The starting design is an antibody Fv, a paired heavy and light variable domain, set against an XRE family transcriptional regulator from Bacillales.

Target sequence: MSNIVEEHRKKLEKSQEEIATHLGISRQHYNAIENNRSKPSVELAKALAEVLGISWTIFFDNEVNT

Starting design: VH: QVQLVQSGAEVKKPGSSVKVSCKASGYTSTVVTDNWVRQAPGQGLEWMGRVFWNRDRIDYAEKFKKRVTITADKSTSTAYMELSSLRSEDTAVYYCARDAGTPFYFYYWGQGTLVTVSS VL: EIVLTQSPDFQSVTPKEKVTITCSANSAVDKIYWYQQKPDQSPKLWVHGTKKVESGVPSRFSGSGSGTDFTLTINSLEAEDAATYYCHHISNTSTTFGGGTKVEIK

This is the structural model for those sequences.
Amino acid sequence: MSNIVEEHRKKLEKSQEEIATHLGISRQHYNAIENNRSKPSVELAKALAEVLGISWTIFFDNEVNT
Amino acid sequence: QVQLVQSGAEVKKPGSSVKVSCKASGYTSTVVTDNWVRQAPGQGLEWMGRVFWNRDRIDYAEKFKKRVTITADKSTSTAYMELSSLRSEDTAVYYCARDAGTPFYFYYWGQGTLVTVSS
Amino acid sequence: EIVLTQSPDFQSVTPKEKVTITCSANSAVDKIYWYQQKPDQSPKLWVHGTKKVESGVPSRFSGSGSGTDFTLTINSLEAEDAATYYCHHISNTSTTFGGGTKVEIK
Repeated sequence: MSNIVEEHRKKLEKSQEEIATHLGISRQHYNAIENNRSKPSVELAKALAEVLGISWTIFFDNEVNT
Repeated sequence: QVQLVQSGAEVKKPGSSVKVSCKASGYTSTVVTDNWVRQAPGQGLEWMGRVFWNRDRIDYAEKFKKRVTITADKSTSTAYMELSSLRSEDTAVYYCARDAGTPFYFYYWGQGTLVTVSS
Repeated sequence: EIVLTQSPDFQSVTPKEKVTITCSANSAVDKIYWYQQKPDQSPKLWVHGTKKVESGVPSRFSGSGSGTDFTLTINSLEAEDAATYYCHHISNTSTTFGGGTKVEIK
């Protein structure tokens, strides 16, 4: 299954480090969010969604369905 | 369109401080960083520091860390850079520049603020 | 701490000739940004993400490179291209500029 967050990051041609740098968080924190190992706050989710051009609710969708 | 408008030119004495403002207008996202960059006459660009608008985070260049204070006021969309203990070598044009939030390929620059330090 | 070294510091070039500007980092970086600055003006973003020329930038400009070595190329110099060009790198803790390359019409 494709990872929507990763797909949109790669469409921007940005590394995890570049996204993390722009948001002011560590690359490790971003990696954990992108790979569903950590959930962002709603505020961070909205910031990241704006950067990636996606819905911020994507970060919480799997929680509801499982 | 984002516009960054800086405060006017200043003439300062050695040992004093200067505070330069940078007001953003037009489309403004909180997912941006504002950078302070200076340029001495006939010289290159020198990064001084940045403020992240989406977080409570400010980064300083090591060269300026002890003399620069960067702040931001969300209510007025204005960033500030204050440089203390001024010397003649601090004579420069001071720029604010915005690293655009989405999709990262636009940077906006203020018009520059000339700070002249003379005795 | 990343240091960017630009070369040459200055070049005077006959119109219509090719200009090559290099930017070398002391360790690998993901991407470089390029700025054009004319006298008494603010710098303008010219190339972002190493290779992506900005909207309104003439097609004679191109960027390339990876790792530690990056290049800005003007395939056929026009009078309006006389300016100083800076490379720029952004990292998580800091950002840095190259020393600049002044390009003049011969």

Residues are numbered sequentially along each chain, not by an antibody numbering scheme. The heavy chain covers the target's H22, the L23–G24 turn after it, and a second helix bearing A47, E50 and V51. The light chain meets the target's charged stretch from E13 to E18, along with T21 and I25. Every structure and outcome here is a computed prediction, untested in the lab.

## Trial 1: heavy A100 and light S91

The substitutions are heavy A100->M and light S91->L. The original residues only graze target H22 and T21, respectively. The predicted verdict is detrimental, so the starting design remains the current lead. Both larger side chains still only graze the same partners, which suggests added bulk with nothing useful to fill.

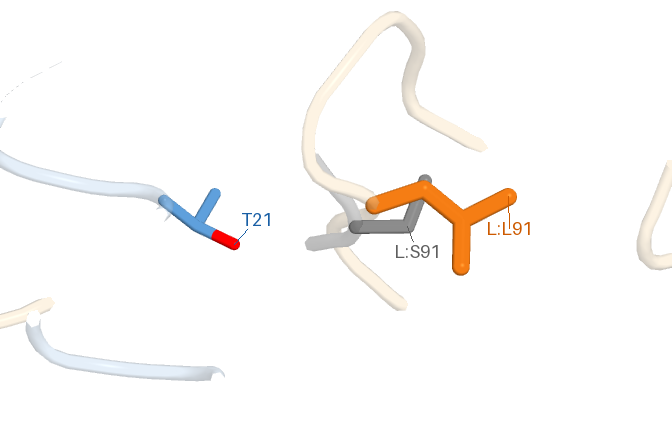
Light S91->L beside target T21, with the old side chain in gray, the new one in orange and target residues in blue. Throughout, dashed lines are the polar contacts of just the one model drawn; some don't hold up in repeat predictions, and the text doesn't count them.

## Trial 2: heavy R57 and P103

Heavy R57->Y comes with heavy P103->E. R57 lies against target G24 and hydrogen-bonds to its backbone, while P103 has no lasting contact. The variant's affinity is estimated to be far lower than the current lead's, and it is dropped.

Heavy E103 forms a salt bridge with target K14, but Y57 hardly reaches target G24. Hydrogen bonds from heavy N54 to target L23 and from light D30 to target S15 also vanish. A loosened hold on the turn may outweigh the gains, though either substitution could be responsible.

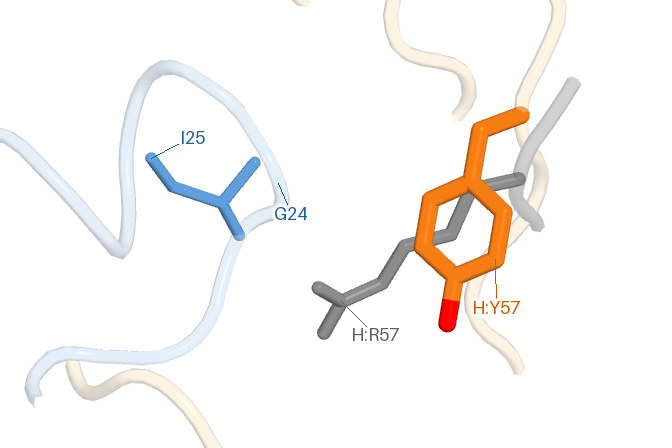
Heavy R57->Y with target G24 and I25.

## Trial 3: heavy N54 and F104

Next are heavy N54->L and F104->W. N54 hydrogen-bonds to the backbone of target L23, and F104 nestles among target K14, I19, H22 and V51. This variant should bind about as well as the current lead, which stays in place.

Heavy L54 rests against target E43 and A47, while W104 keeps only a light touch on target H22. New packing at one site may offset lost packing at the other.

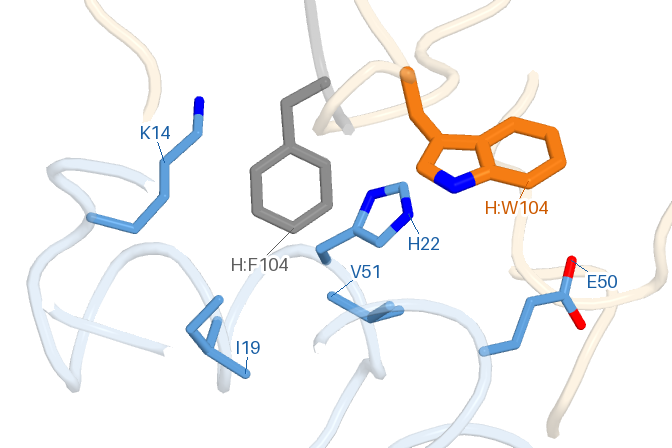
Heavy F104->W with target K14, I19, H22, E50 and V51.

## Trial 4: heavy P103 and light D30

Heavy P103->I, at a position with no stable contact, is paired with light D30->R. D30 hydrogen-bonds to target S15 but sits near the like charge of target E18. Predicted binding improves, and this variant becomes the current lead.

Light R30 lies against target S15, bonds to the backbone of target E13 and forms a salt bridge with target E18. Heavy I103 just brushes target H22, and heavy T30 gains hydrogen bonds to target E50. Turning repulsion into attraction plausibly helps, but this trial cannot divide the credit.

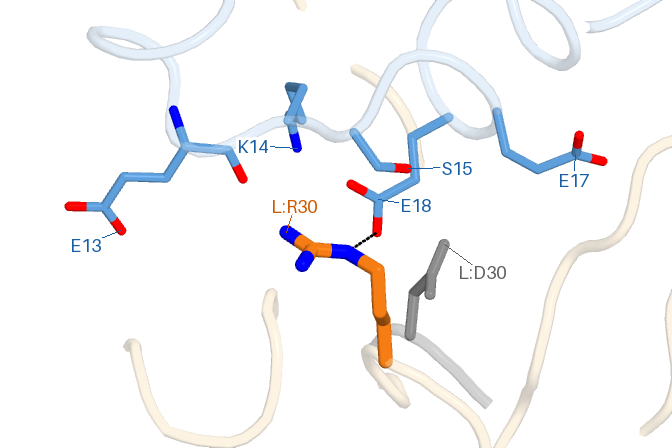
Light D30->R with target E13, K14, S15, E17 and E18.

## Trial 5: heavy S29 and light Y33

This trial combines heavy S29->K and light Y33->W. S29 hydrogen-bonds to target E50, and Y33 skims target K14. In the model, the variant looks like a weaker binder and is set aside.

Heavy K29 leans on target E50 without forming a salt bridge, and light W33 has no lasting contact. The lost hydrogen bond or a poor fit for the larger ring could account for the decline.

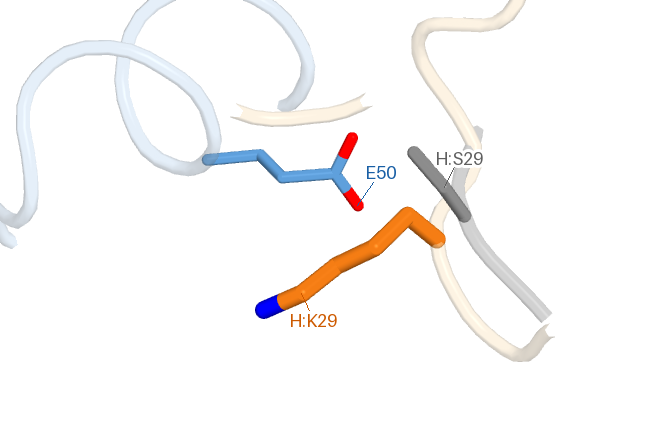
Heavy S29->K beside target E50.

## Trial 6: heavy T30

Heavy T30->I replaces a residue that hydrogen-bonds to target E50 through both side chain and backbone. The substitution is predicted to boost affinity and joins the current lead.

Heavy I30 keeps the backbone bond and packs against target K46, A47 and E50. Heavy V31 gains its own backbone bond to that glutamate, while heavy S29 loses its bond. Lysine and glutamate have nonpolar stems, and covering these and the alanine between them seems worth more than the polar contacts given up.

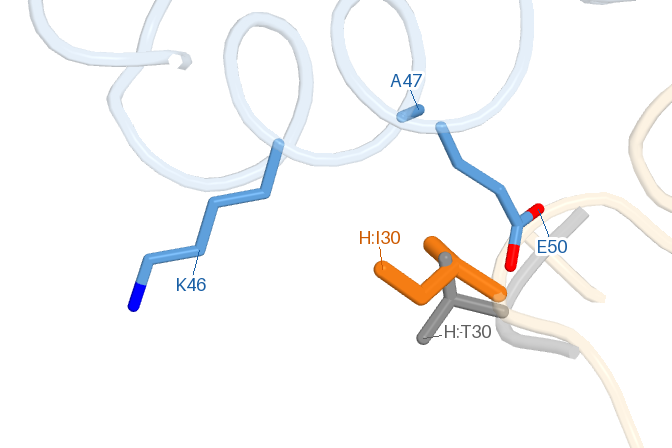
Heavy T30->I with target K46, A47 and E50.

## Trial 7: heavy F106

Heavy F106->L changes a CDR-H3 residue that makes no consistent contact with the target. The computed effect is inconsequential, and F106 stays. Leucine makes no contact either, so a smaller hydrophobic residue apparently serves just as well here.

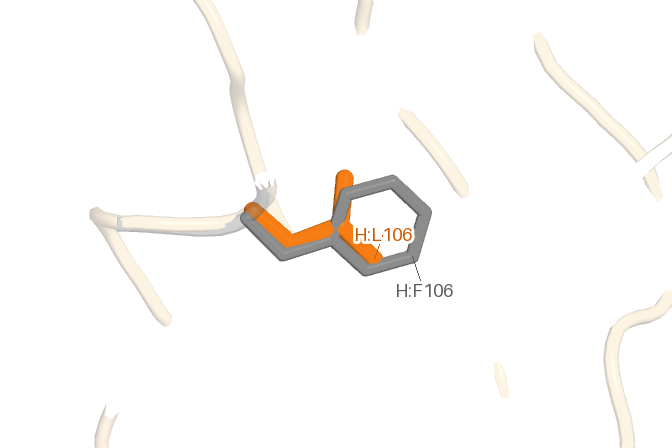
Heavy F106->L, with no target residue near enough to draw.

## Trial 8: heavy N54

Heavy N54->H alters the side chain that bonds to the backbone of target L23. Estimated affinity is close to the current lead's, so the substitution is not adopted. Histidine preserves the bond and adds some packing on the same leucine. Its ring nitrogen can probably stand in for the asparagine amide.

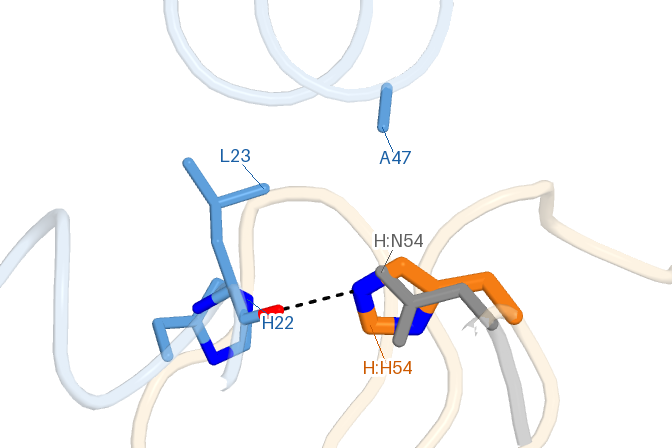
Heavy N54->H with target H22, L23 and A47.

## Trial 9: heavy D99

In the current lead, heavy D99 lies against target H22 and hydrogen-bonds to it. The D99->M variant should bind about equally well, and the lead is unchanged. Methionine only skims the histidine, and light N92 loses its backbone bond to target T21. The aspartate's bond may bring little net benefit, since polar groups must shed water to pair up.

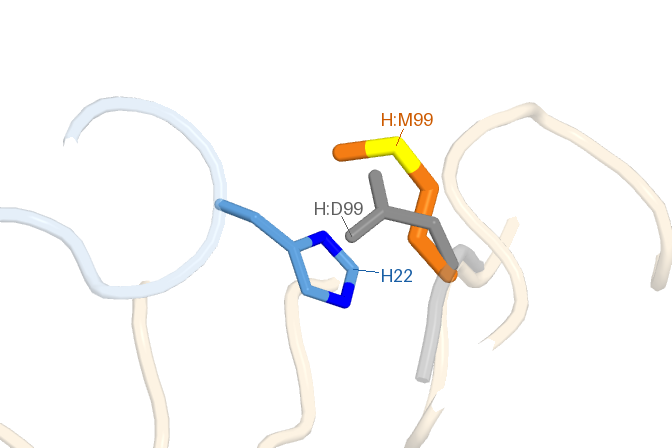
Heavy D99->M beside target H22.

## Trial 10: heavy N54

Heavy N54->K again replaces the hydrogen-bonding partner of target L23. Modelled binding deteriorates, and N54 is retained.

Lysine gives up that bond to pack against target E43 and form a salt bridge with it. The leucine variant also lacked the bond yet held level, albeit with a second substitution, so its loss may not be the whole story. The cost of confining a flexible, charged side chain could exceed what the salt bridge returns.

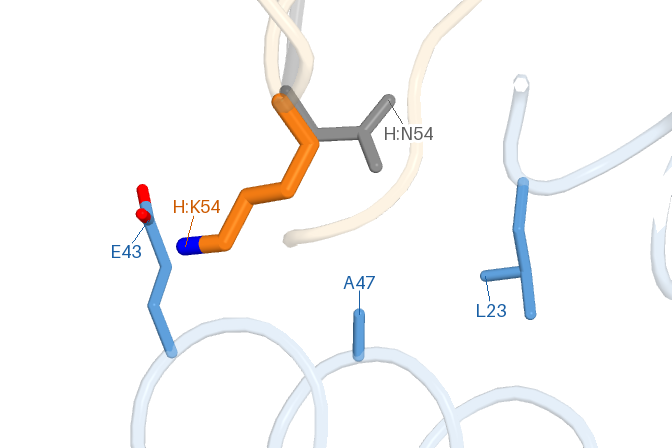
Heavy N54->K with target L23, E43 and A47.

## Trial 11: heavy I30 and light N92

Heavy I30->M accompanies light N92->D. I30 covers target K46, A47 and E50, while N92 hydrogen-bonds to target T21 and the backbone of target I25. The modelled variant appears to be a much weaker binder and is discarded.

Heavy M30 makes no lasting contact, and light D92 only grazes its former partners. Methionine may be too flexible to stay seated, and aspartate lacks the amide that lets asparagine donate hydrogen bonds. With both sites disrupted, their shares of the loss are unknown.

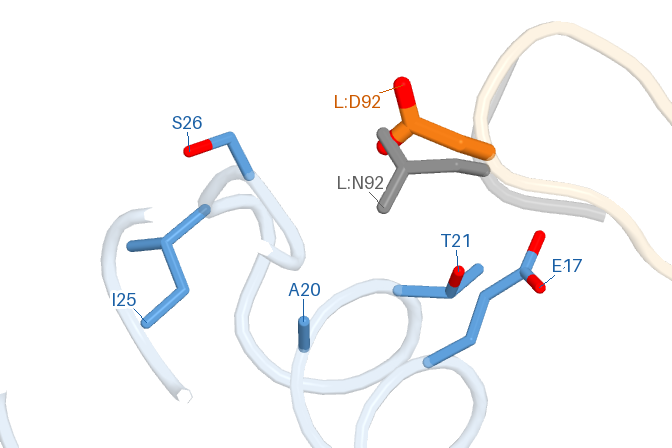
Light N92->D with target E17, A20, T21, I25 and S26.

## Trial 12: heavy R50 and R57

The substitutions are heavy R50->K and R57->D. R50 brushes target T21, and R57 holds the backbone of target G24. Together they are predicted to compromise affinity severely, and neither is kept.

Heavy K50 still brushes the threonine, but D57 is scarcely in contact with the glycine. Backbone contacts from heavy N54 to target L23 and from light N92 to target I25 disappear too. Helix ends expose carbonyl oxygens, which suit arginine and tend to repel aspartate. R57 is thus the likelier cause, as in the tyrosine variant, though neither trial isolates it.

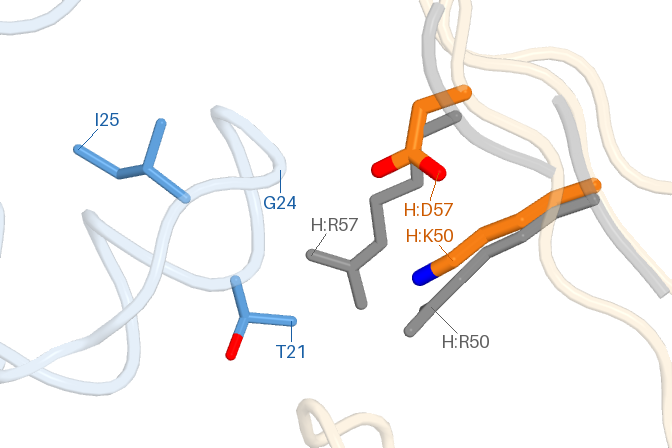
Heavy R57->D and R50->K with target T21, G24 and I25.

## Trial 13: heavy D99

Heavy D99->E lengthens the acid that bonds to target H22 by one carbon. The predicted effect is negligible, so D99 stays. Glutamate loses the bond and barely meets the histidine. As with methionine, this suggests the contact is dispensable.

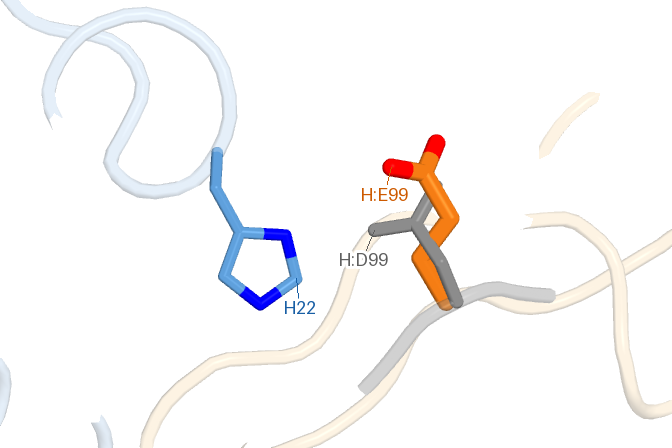
Heavy D99->E beside target H22.

## Trial 14: light Y33 and N92

Light Y33->W returns, now with light N92->F. Y33 skims target K14, and N92 bonds to target T21 and I25. Estimated affinity is lower than that of the current lead, which stands.

Light W33 again finds no steady partner. F92 packs against target I25 and S26 but makes none of the asparagine's hydrogen bonds. Nonpolar contact may be a poor substitute here, although the tryptophan, present in two weaker variants, could also be to blame.

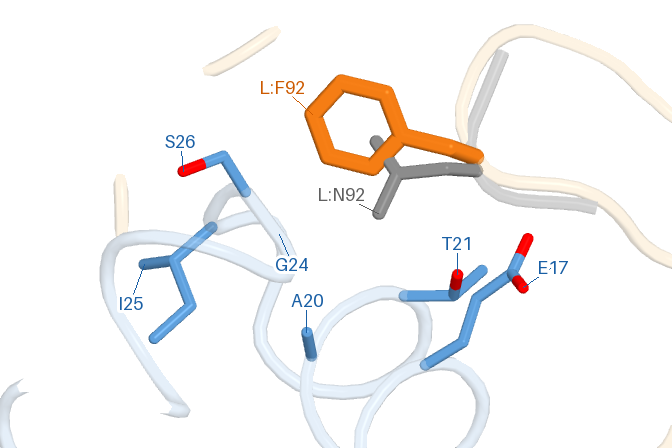
Light N92->F with target E17, A20, T21, G24, I25 and S26.

## Trial 15: heavy F52 and light R30

Heavy F52->S is combined with light R30->Q. F52 rests on target L23 and G24. R30 now only packs against target S15, its earlier salt bridge being absent from the current lead's model. This variant should bind less tightly and is not carried forward.

Heavy S52 loses contact, and light Q30 only brushes target S15 and E18. Uncovering the turn and removing a positive charge near an acidic patch could each contribute.

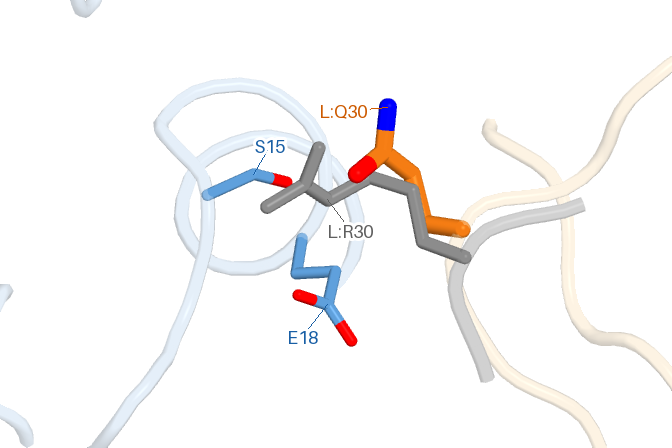
Light R30->Q with target S15 and E18.

## Trial 16: heavy I103

Heavy I103->P restores the starting residue in place of an isoleucine that just touches target H22. Predicted binding deteriorates sharply, so I103 stays.

Proline has no lasting contact. Heavy D99 stops packing on target H22, and light N92 loses its backbone bond to target T21. The isoleucine's slight contact cannot explain so large an effect, and proline's rigid backbone may instead distort CDR-H3. This reversal suggests that P103->I contributed to the gain in trial 4.

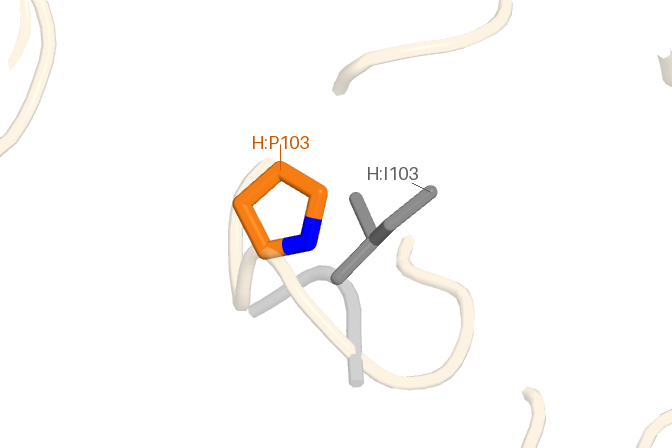
Heavy I103->P, with no target residue close enough to show.

## Trial 17: heavy A100

Heavy A100->Q enlarges a residue that grazes target H22. In the model, the variant seems no different as a binder, and A100 stays. Glutamine also just grazes the histidine. Like the earlier methionine, it apparently finds nothing more to hold.

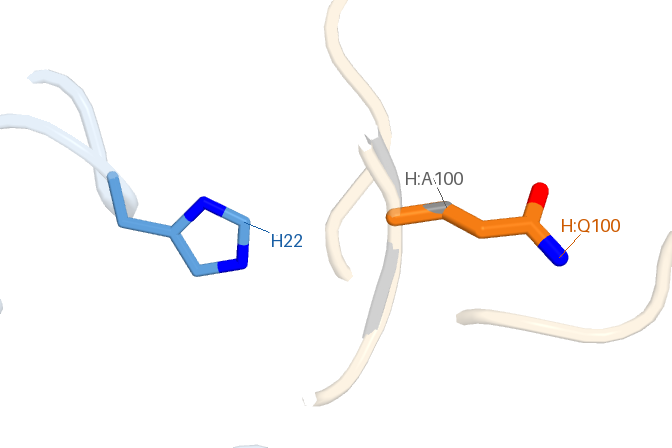
Heavy A100->Q beside target H22.

## What the target favors

The best design overall comes from trial 6 and carries heavy T30->I, heavy P103->I and light D30->R. It is predicted to bind better than the start, with a confidently modelled interface.

Final design: VH: QVQLVQSGAEVKKPGSSVKVSCKASGYTSIVVTDNWVRQAPGQGLEWMGRVFWNRDRIDYAEKFKKRVTITADKSTSTAYMELSSLRSEDTAVYYCARDAGTIFYFYYWGQGTLVTVSS VL: EIVLTQSPDFQSVTPKEKVTITCSANSAVRKIYWYQQKPDQSPKLWVHGTKKVESGVPSRFSGSGSGTDFTLTINSLEAEDAATYYCHHISNTSTTFGGGTKVEIK

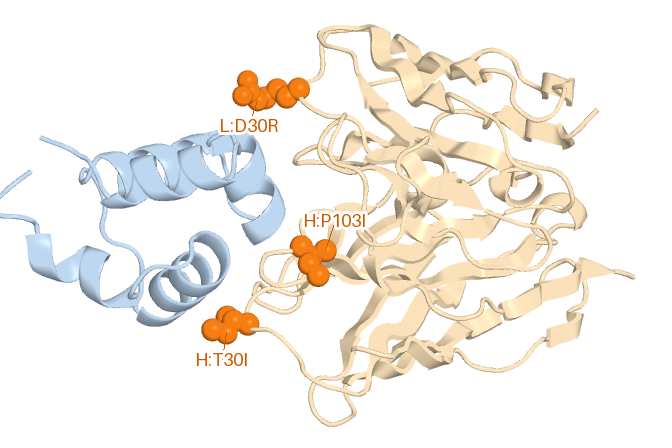
The final complex, with the target in pale blue, the binder in pale orange and side chains that differ from the start as orange spheres.

The predictions favor hydrophobic cover for the target's helices. Heavy I30 suits the surface of target K46, A47 and E50, while heavy V31 and F104 pack around target H22 and V51. Isoleucine is strongly preferred to proline at heavy 103, probably for loop shape.

Around the target's T21–I25 segment, the models favor hydrogen-bond donors: arginine at heavy 57, asparagine at light 92, and asparagine or histidine at heavy 54, with heavy F52 covering the turn. Target E13 and E18 appear to suit positive charge, supplied by light R30, K31 and K52. Much of this evidence comes from paired substitutions or unchanged residues, so it is less certain.

Heavy 99, 100 and 106 tolerate some change without predicted gain. The models argue against proline at heavy 103 and lysine at heavy 54, and more tentatively against acids at heavy 57 or light 92 and tryptophan at light 33. A new salt bridge is no guarantee of better predicted binding, especially when existing bonds to the target's backbone are lost.